Q: Start with the two proteins. The target is a peptide deformylase from Planctomycetota, the kind of enzyme that trims the formyl group from the first methionine of new bacterial proteins.
Target sequence: MDVVLYPDPILKKRTEPINEVTEDIVELSQEMIKTMHRANGVGLAGPQVGISKQIIIVNPTAEEGNETIYLNPKILKRKGKEIGEEGCLSFPGVYGNVQRSTWIQVKATLISGEEVTFEAEDFEARVLQHEIDHLLGVLFINKIQPVEQIAIKTQLKELEQKYESKNENA
Binder, a nanobody, as it starts: QVQLQESGGGLVQAGGSLRLSCKASGILVNRYTMTWYRQAPGKERELVALIKIDGRTITVDSVKGRFTISRDNVQNTVYLEMNNLKPEDTAVYYCNADNLAKEIEYWGQGTQVTVSS

The predicted pose of the binder on its target:
Amino acid sequence: MDVVLYPDPILKKRTEPINEVTEDIVELSQEMIKTMHRANGVGLAGPQVGISKQIIIVNPTAEEGNETIYLNPKILKRKGKEIGEEGCLSFPGVYGNVQRSTWIQVKATLISGEEVTFEAEDFEARVLQHEIDHLLGVLFINKIQPVEQIAIKTQLKELEQKYESKNENA
Amino acid sequence: QVQLQESGGGLVQAGGSLRLSCKASGILVNRYTMTWYRQAPGKERELVALIKIDGRTITVDSVKGRFTISRDNVQNTVYLEMNNLKPEDTAVYYCNADNLAKEIEYWGQGTQVTVSS
């Protein structure tokens, strides 16, 4: 699948929950895993592949086989805070410092259909918060420190111009 | 040939403990997500606990705090430590190895756990 790029409107849309793990959802998850690896990502959300559903993939080590698929993920508890650099596959070349919780508790459904409640910390927690934000239509650029906003504005305009050029040629 | 061999099942009284083992051959347990599933009579197979390649574990809420999954890379074996067993834990327990990126999956034959009241 192709990665959806900013400013495509789907990236700002709230997603629909997945109420049943169907064969189509399992197939989607496999295609998302392949897409994430081709793009050298450590996380991917449904909207980033044009699917407005509550599905994310997380792989903090980038190692094949370490991926976990989460459906309908929801953060129940948060502790701590740390500012760290983030990028996003939907924003090529754009990076910025974002404050995240260093520990979170998450409720989600696994691809096997079971509900789980688990804890994550540090980089895994950062990736999870980033991907869960995608499901709410919240983008990491909305959370970049104010002093960095001017710097990324030029880069965002470049992405917007590329998007308009593709749509004019379609 | 890839084989996953479960052992350690049996009959135990409610409140008791068991330790299941899944010995692997033909694969390394630290190269796959290793998962314990169970299937009670008349029910669908359900996930119990898993351990990822990087050692992270996830345990389903119904057994969280009672069951612990672990891995011994030297013995090439995955364990399920089951404490405070209840009659509703009665099932055949299966070991599973998977790598989602490569679409590879292996299953063991299962081991029976029976918890008497």
Where does the one sit on the other?

A: Residues are numbered straight along each chain, not by an antibody scheme. Every pose and every binding effect discussed here is a computer prediction; nothing has been measured. In the modelled complex, the binder's CDR2 lies over the target's loop from P60 to E67 and reaches helix residue E124. I58, also in CDR2, sits against the target's strand residues Y70 and V116. Framework residues L47, V60, D61 and K64 run along the strands from L110 to E119, and CDR3 meets the target's helix at I33 and K34. The site is rich in acid: E63, E64, E67, E114, E115, E119 and E124 all belong to the target.

Q: The first candidate pairs T59->I in CDR2 with N99->Y in CDR3. T59 only grazes the target's V116, and N99 sits loosely near E64 and G65. Suppose both changes were present. Would this binder be predicted to become a poorer binder of the target?

A: Yes, a poorer one, by prediction. The model gives no trustworthy pose for it, so the new contacts are unknown. Tyrosine is much bulkier than asparagine and may crowd the loop, but the pair can't be separated. The starting design stays the parent.

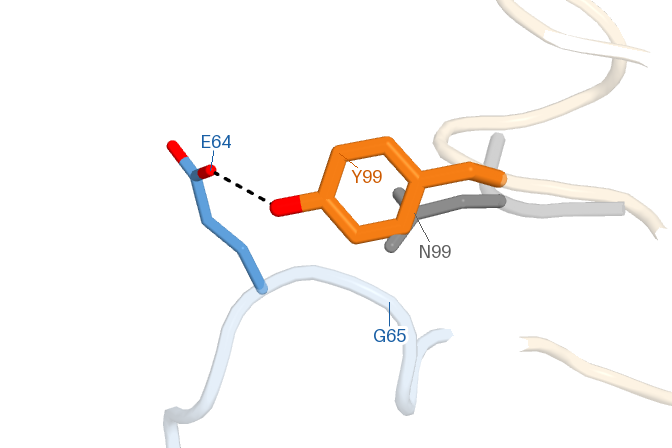
Close-up of N99->Y near the target's E64 and G65, with the old side chain in gray, the new one in orange and the target in blue. The close-ups each come from a single predicted structure, whose polar contacts are dashed; the text counts only contacts that most of the models share.

Q: Next, R56->G in CDR2 with K102->R in CDR3. R56 forms a salt bridge with the target's E124 and hydrogen-bonds to the backbone of N66; K102 is merely close to E64. Is this variant predicted to strengthen or weaken binding to the target?

A: Predicted to weaken it. The pose is again unreliable. Glycine has no side chain with which to answer E124, a likely cost, whereas K102->R keeps its positive charge. Still, the two changes are tested only together here, and the parent stands.

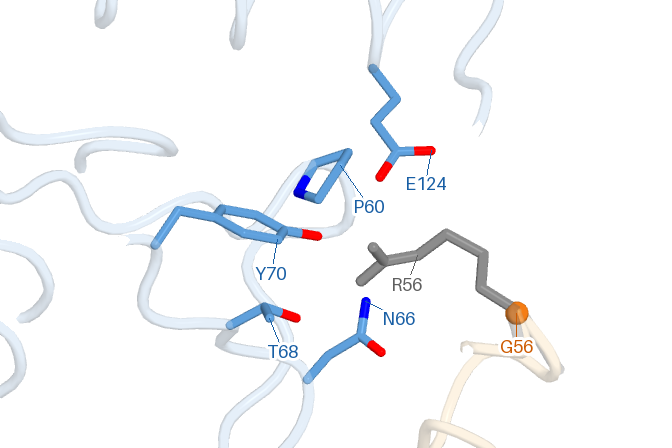
Close-up of R56->G laid onto the parent's pose, with the target's P60, N66, T68, Y70 and E124.

Q: Two CDR3 neighbours change now: L100->F and A101->G. L100 rests against the target's I33, and A101 against E64. Relative to the parent, would the pair be expected to raise or lower binding to the target?

A: Lower it, most likely. No dependable pose comes with the prediction, so contacts can't settle why. One change adds bulk and the other removes a small contact group; either could hurt. The parent is unchanged.

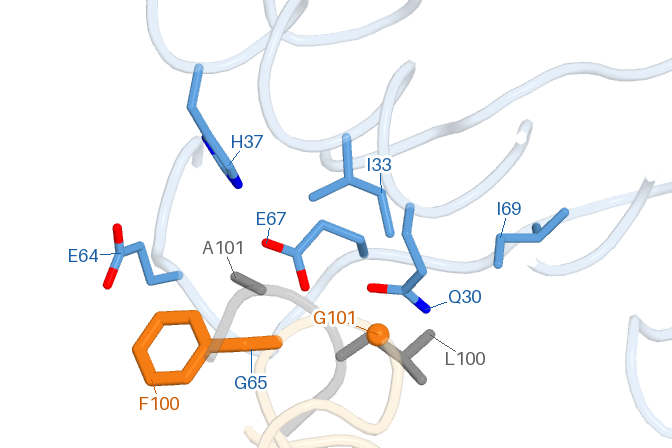
Close-up of L100->F and A101->G laid onto the parent's pose, with the target's I33, H37, E64 and G65 among the residues drawn.

Q: The next candidate has I53->N and I58->W, both in CDR2. I53 lies on the target's G65, and I58 on Y70 and V116. Is it predicted to bind the target more weakly than the parent, or more strongly?

A: More weakly, according to the prediction. Its placement on the target is uncertain. Asparagine gives up isoleucine's greasy surface, and tryptophan is far larger than the residue it replaces, so both are suspects and neither is singled out. The parent remains.

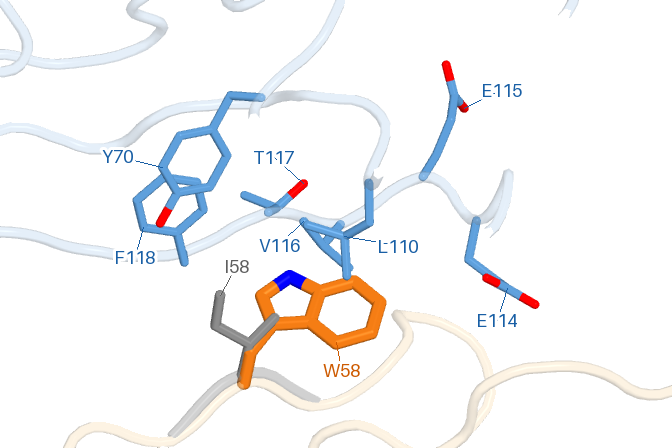
Close-up of I58->W laid onto the parent's pose, with the target's Y70, L110, V116 and F118 among the residues drawn.

Q: Back to CDR3, with N99->Q and A101->Y. N99 is loosely near the target's E64 and G65, and A101 touches E64. Suppose both were present. Would this be predicted to become a poorer binder?

A: Yes, a poorer one is predicted. The model can't place it with confidence. Tyrosine at 101 is a large addition where alanine fits closely, which may be the trouble, though N99->Q could share the blame. The parent holds.

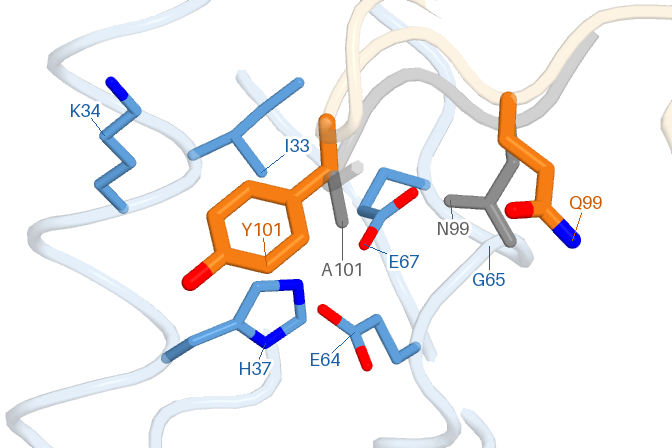
Close-up of N99->Q and A101->Y, with the target's I33, K34, E64 and G65 among the residues drawn.

Q: Now I58->F in CDR2 with K102->R in CDR3. I58 covers the target's Y70 and V116, while K102 is near E64 without a firm contact. Is this variant predicted to strengthen or weaken binding?

A: Predicted to weaken it. The pose is too uncertain to read contacts from. Phenylalanine is still oily but bigger and flat, so size and shape may matter at 58 as much as greasiness. That is only a suspicion, since two changes arrive together. The parent is kept.

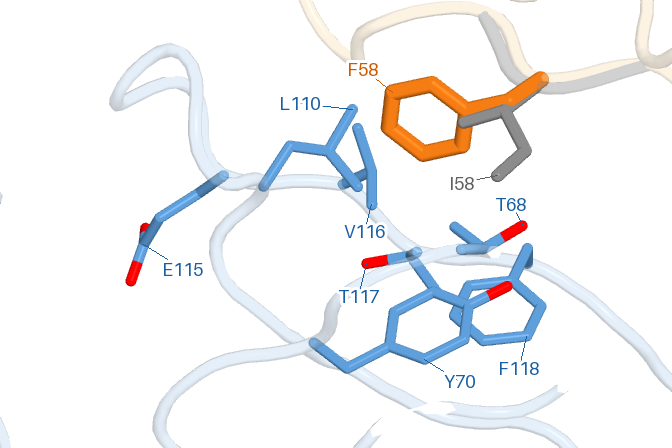
Close-up of I58->F laid onto the parent's pose, with the target's Y70, L110, V116 and F118 among the residues drawn.

Q: Two more CDR2 changes: L50->Y and I58->L. L50 has only a marginal contact with the target's L110; I58 sits on Y70 and V116. Relative to the parent, would they be expected to raise or lower binding?

A: Lower it, most likely. Once more there is no reliable pose. Leucine matches isoleucine in size but not in shape, and tyrosine adds bulk and a polar group beside L110. Which one matters can't be told. The parent is still the starting design.

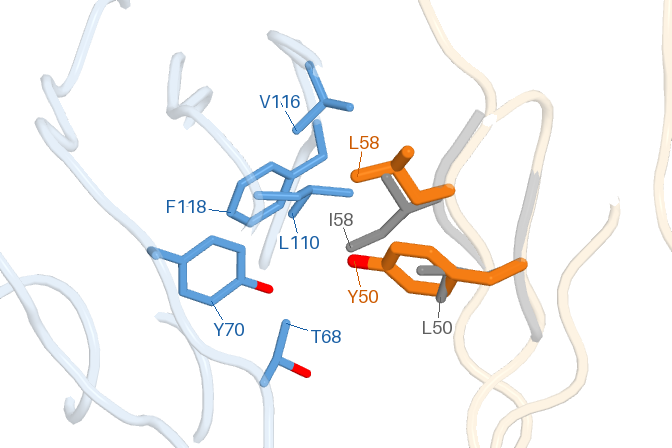
Close-up of L50->Y and I58->L laid onto the parent's pose, with the target's Y70, L110 and V116 among the residues drawn.

Q: A single change in CDR1: L28->S. L28 makes no lasting contact with the target. Is the variant predicted to bind the target more weakly than the parent, or more strongly?

A: More strongly, and by a large predicted margin. S28 doesn't touch the target either. Elsewhere, I53 now also rests against the target's N66, but that small gain hardly explains so large an effect, and the contacts offer nothing more. L28->S is carried forward into the new parent.

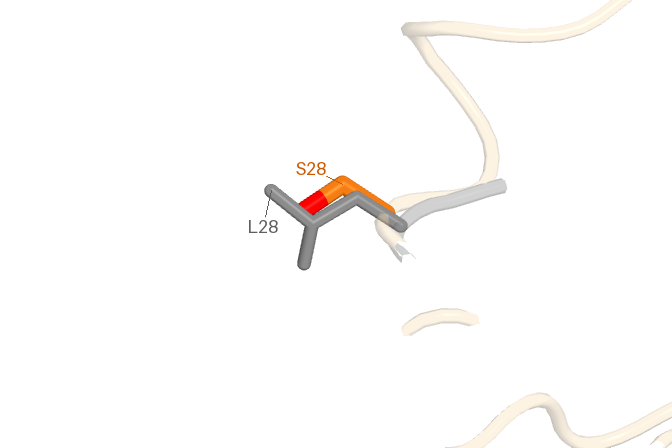
Close-up of L28->S, with no target residue near enough to be drawn.

Q: With S28 in the parent, I58->V is tried alone. I58 now touches the target's Y70, L110 and V116. Suppose valine were there. Would this be predicted to become a poorer binder?

A: Yes, a much poorer one, the prediction says. V58 keeps V116 but loses Y70 and L110. I53 also lets go of N66, and E46 comes near the target's E114, where like charges repel. The likeliest reason is size: valine is a little too short to fill the space. The parent keeps I58.

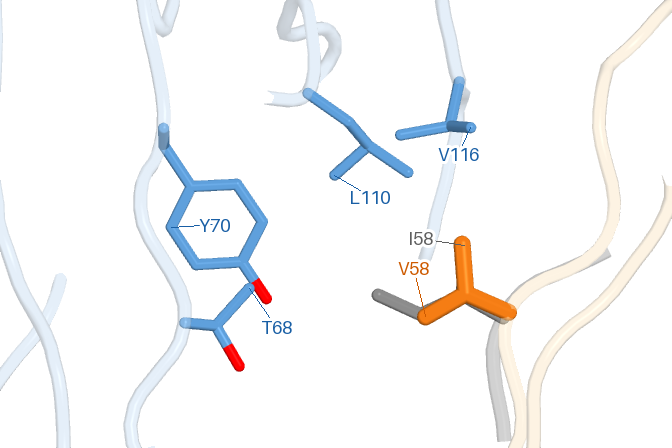
Close-up of I58->V, with the target's T68, Y70, L110 and V116.

Q: Another single change in CDR2: K52->Y. K52 lies against the target's N66 and hydrogen-bonds to the backbone of E67. Is this variant predicted to strengthen or weaken binding?

A: Predicted to weaken it, and heavily. The pose isn't trustworthy, so the new contacts are unknown. Tyrosine lacks lysine's positive charge, a probable loss beside so many target acids. K52 stays in the parent.

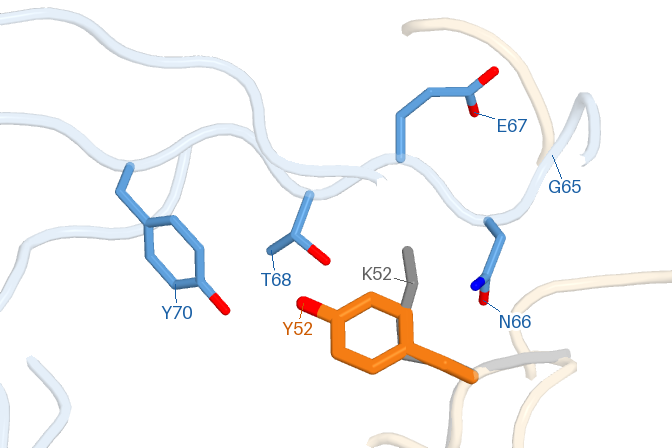
Close-up of K52->Y laid onto the parent's pose, with the target's G65, N66, E67, T68 and Y70.

Q: Now K52->R together with I58->T. K52 has its contacts with N66 and E67, and I58 its contacts with Y70, L110 and V116. Relative to the parent, would the pair be expected to raise or lower binding?

A: Lower it, most likely, and by a lot. R52 has only loose contacts with the target's N66, T68 and Y70, and T58 keeps V116 alone. T33 also loses its hydrogen bond to the backbone of G65. Threonine is smaller and more polar than isoleucine, which probably hurts in this oily spot, but the pair leaves R52's share open. The parent is unchanged.

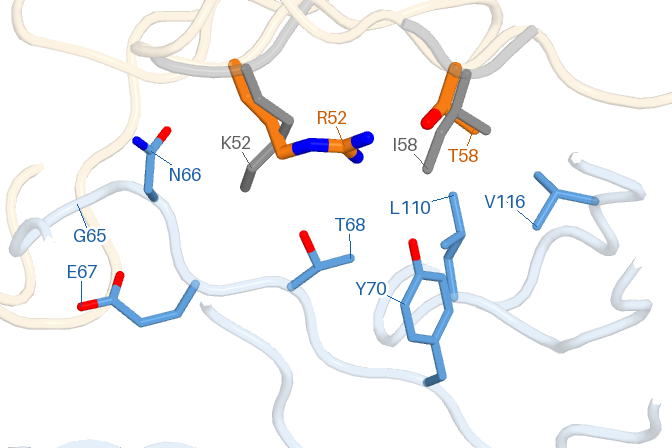
Close-up of K52->R and I58->T, with the target's N66, E67, Y70, L110 and V116 among the residues drawn.

Q: K52->R returns, this time with T57->I. K52 is still on N66 and E67; T57, also in CDR2, has no steady contact with the target. Is this candidate predicted to bind more weakly than the parent, or more strongly?

A: More strongly, by a clear predicted margin. R52 now forms a salt bridge with the target's E124, a plausible source of the gain. There are costs: R56 no longer rests on E124, and D54 comes near that same acid. I57 still touches nothing on the target, so its part is unknown. Both changes enter the new parent.

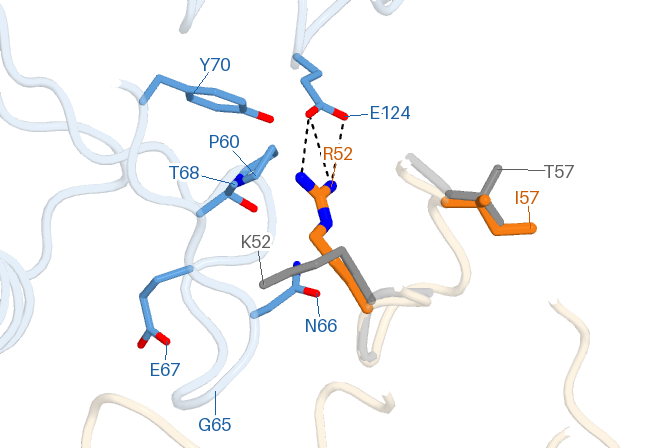
Close-up of K52->R and T57->I, with the target's N66, E67, Y70 and E124 among the residues drawn.

Q: From that parent, I53->A alone. I53 sits on the target's G65 and N66, and its backbone hydrogen-bonds to N66. Suppose alanine were there. Would this be predicted to become a poorer binder?

A: Yes, a poorer one is predicted. A53 keeps G65 and the backbone hydrogen bond but loses its packing against N66, and D54 drops a hydrogen bond to N66. R52 reaches N66 and K102 pairs with E64, yet these gains don't make up the difference. Alanine is probably just too small. The parent keeps I53.

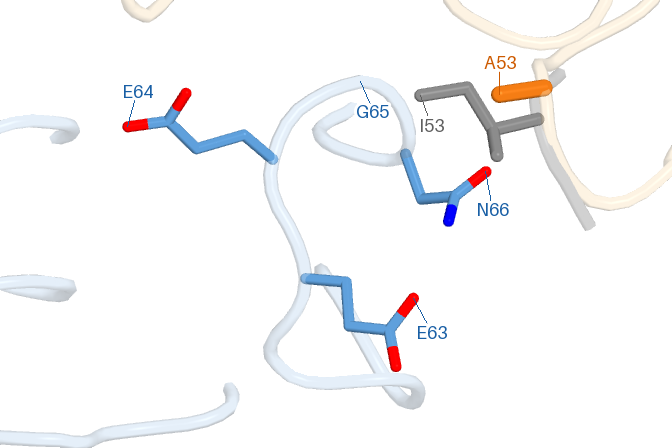
Close-up of I53->A, with the target's E63, E64, G65 and N66.

Q: T33->S in CDR1 with N99->L in CDR3 comes next. T33 hydrogen-bonds to the backbone of the target's G65, and N99 is loosely near E64 and G65. Is this variant predicted to strengthen or weaken binding?

A: Neither; predicted binding stays about the same. S33 and L99 are each only near G65. D61 gains contacts with the target's E115 and T117, while R52 loses its salt bridge with E124. Gains and losses may roughly cancel. Neither change is carried forward.

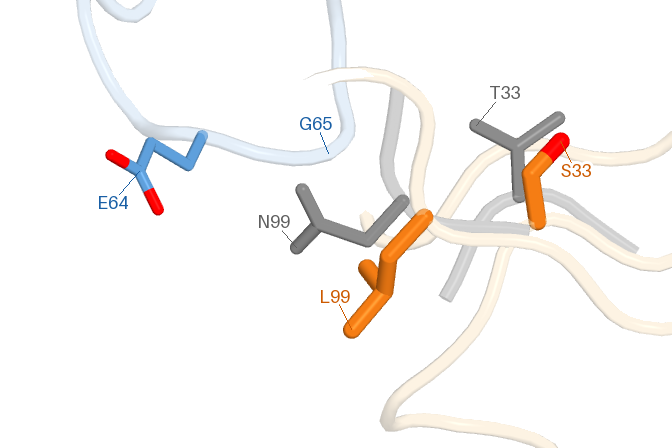
Close-up of T33->S and N99->L, with the target's E64 and G65.

Q: T33 changes again, now T33->R, with K102->R in CDR3. T33 has its hydrogen bond to the backbone of G65, and K102 is loosely near E64. Relative to the parent, would the pair be expected to raise or lower binding?

A: Raise it, most likely, and by a large margin. R33 gives up that hydrogen bond and lies only loosely near the target's G65 and E67; R102 stays near E64. V60 gains V116, and D61 gains E115. Added positive charge near E67 may help, but the contacts don't fully account for the size of the effect, nor divide it between the two. Both changes join the parent.

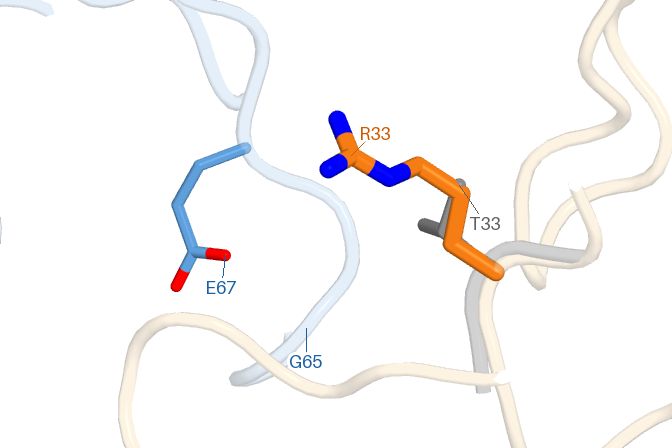
Close-up of T33->R, with the target's G65 and E67.

Q: Then D54->N in CDR2 with E103->Q in CDR3. D54 rests on the target's T61 and N66 and hydrogen-bonds to N66; E103 forms a salt bridge with K34. Is this candidate predicted to bind more weakly than the parent, or more strongly?

A: More weakly, and the predicted drop is large. No reliable pose supports a closer reading. Both changes remove a negative charge, and glutamine can't keep the salt bridge with K34, a likely loss. How much belongs to D54->N is unclear. The parent is kept.

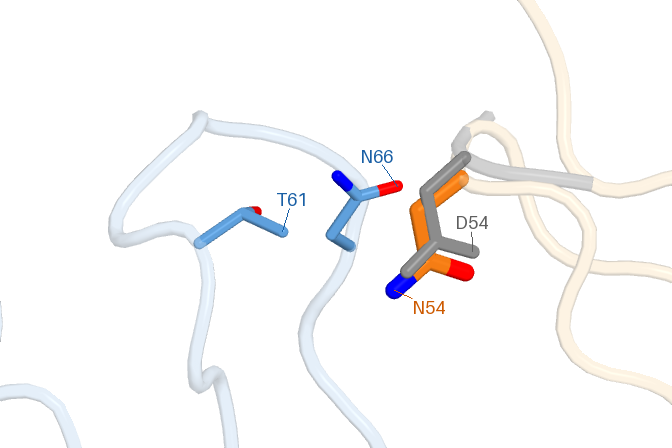
Close-up of D54->N, with the target's T61 and N66.

Q: Which design stands as the best overall?

A: The parent with L28->S, T33->R, K52->R, T57->I and K102->R, predicted to bind far more strongly than the starting design, in a confidently modelled pose.
Final binder sequence: QVQLQESGGGLVQAGGSLRLSCKASGISVNRYRMTWYRQAPGKERELVALIRIDGRIITVDSVKGRFTISRDNVQNTVYLEMNNLKPEDTAVYYCNADNLAREIEYWGQGTQVTVSS

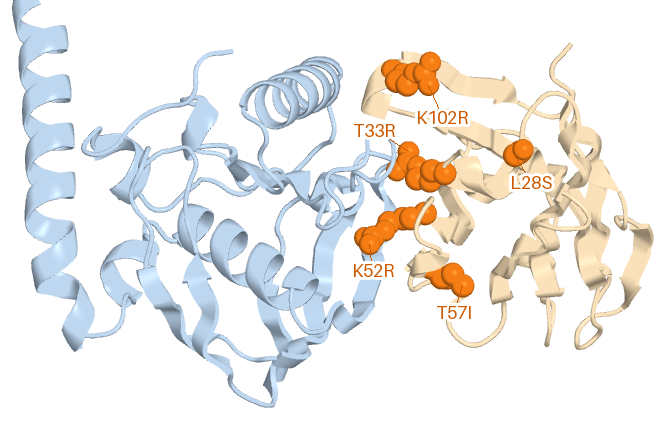
The whole final complex, target in pale blue and binder in pale orange, with the side chains that differ from the start shown as orange spheres.

Q: What, then, does this target want from a binder?

A: The predictions favor a greasy side chain of the right size at 58, against the target's Y70 and V116. Isoleucine outdoes valine on its own; tryptophan, phenylalanine, leucine and threonine also lose, though each comes with another change. Position 53 favors isoleucine over alanine on the target's G65 and N66.

Position 52 favors positive charge. Tyrosine alone does badly, and arginine can reach E124, but it gains only beside T57->I and not beside I58->T. Arginine at 33 and 102 looks favorable as a pair, near E67 and E64.

Acids are best kept where they have a partner: E103 with the target's K34, D61 with K107, and D54 with N66, though the test of 54 and 103 is a joint one. Elsewhere, more negative charge facing this acidic surface is a risk. In CDR3, small A101 and modest L100 look safer than the replacements tried, again only in pairs. And L28->S is a reminder that a residue touching nothing on the target can still matter greatly to the prediction, for reasons the contacts don't show.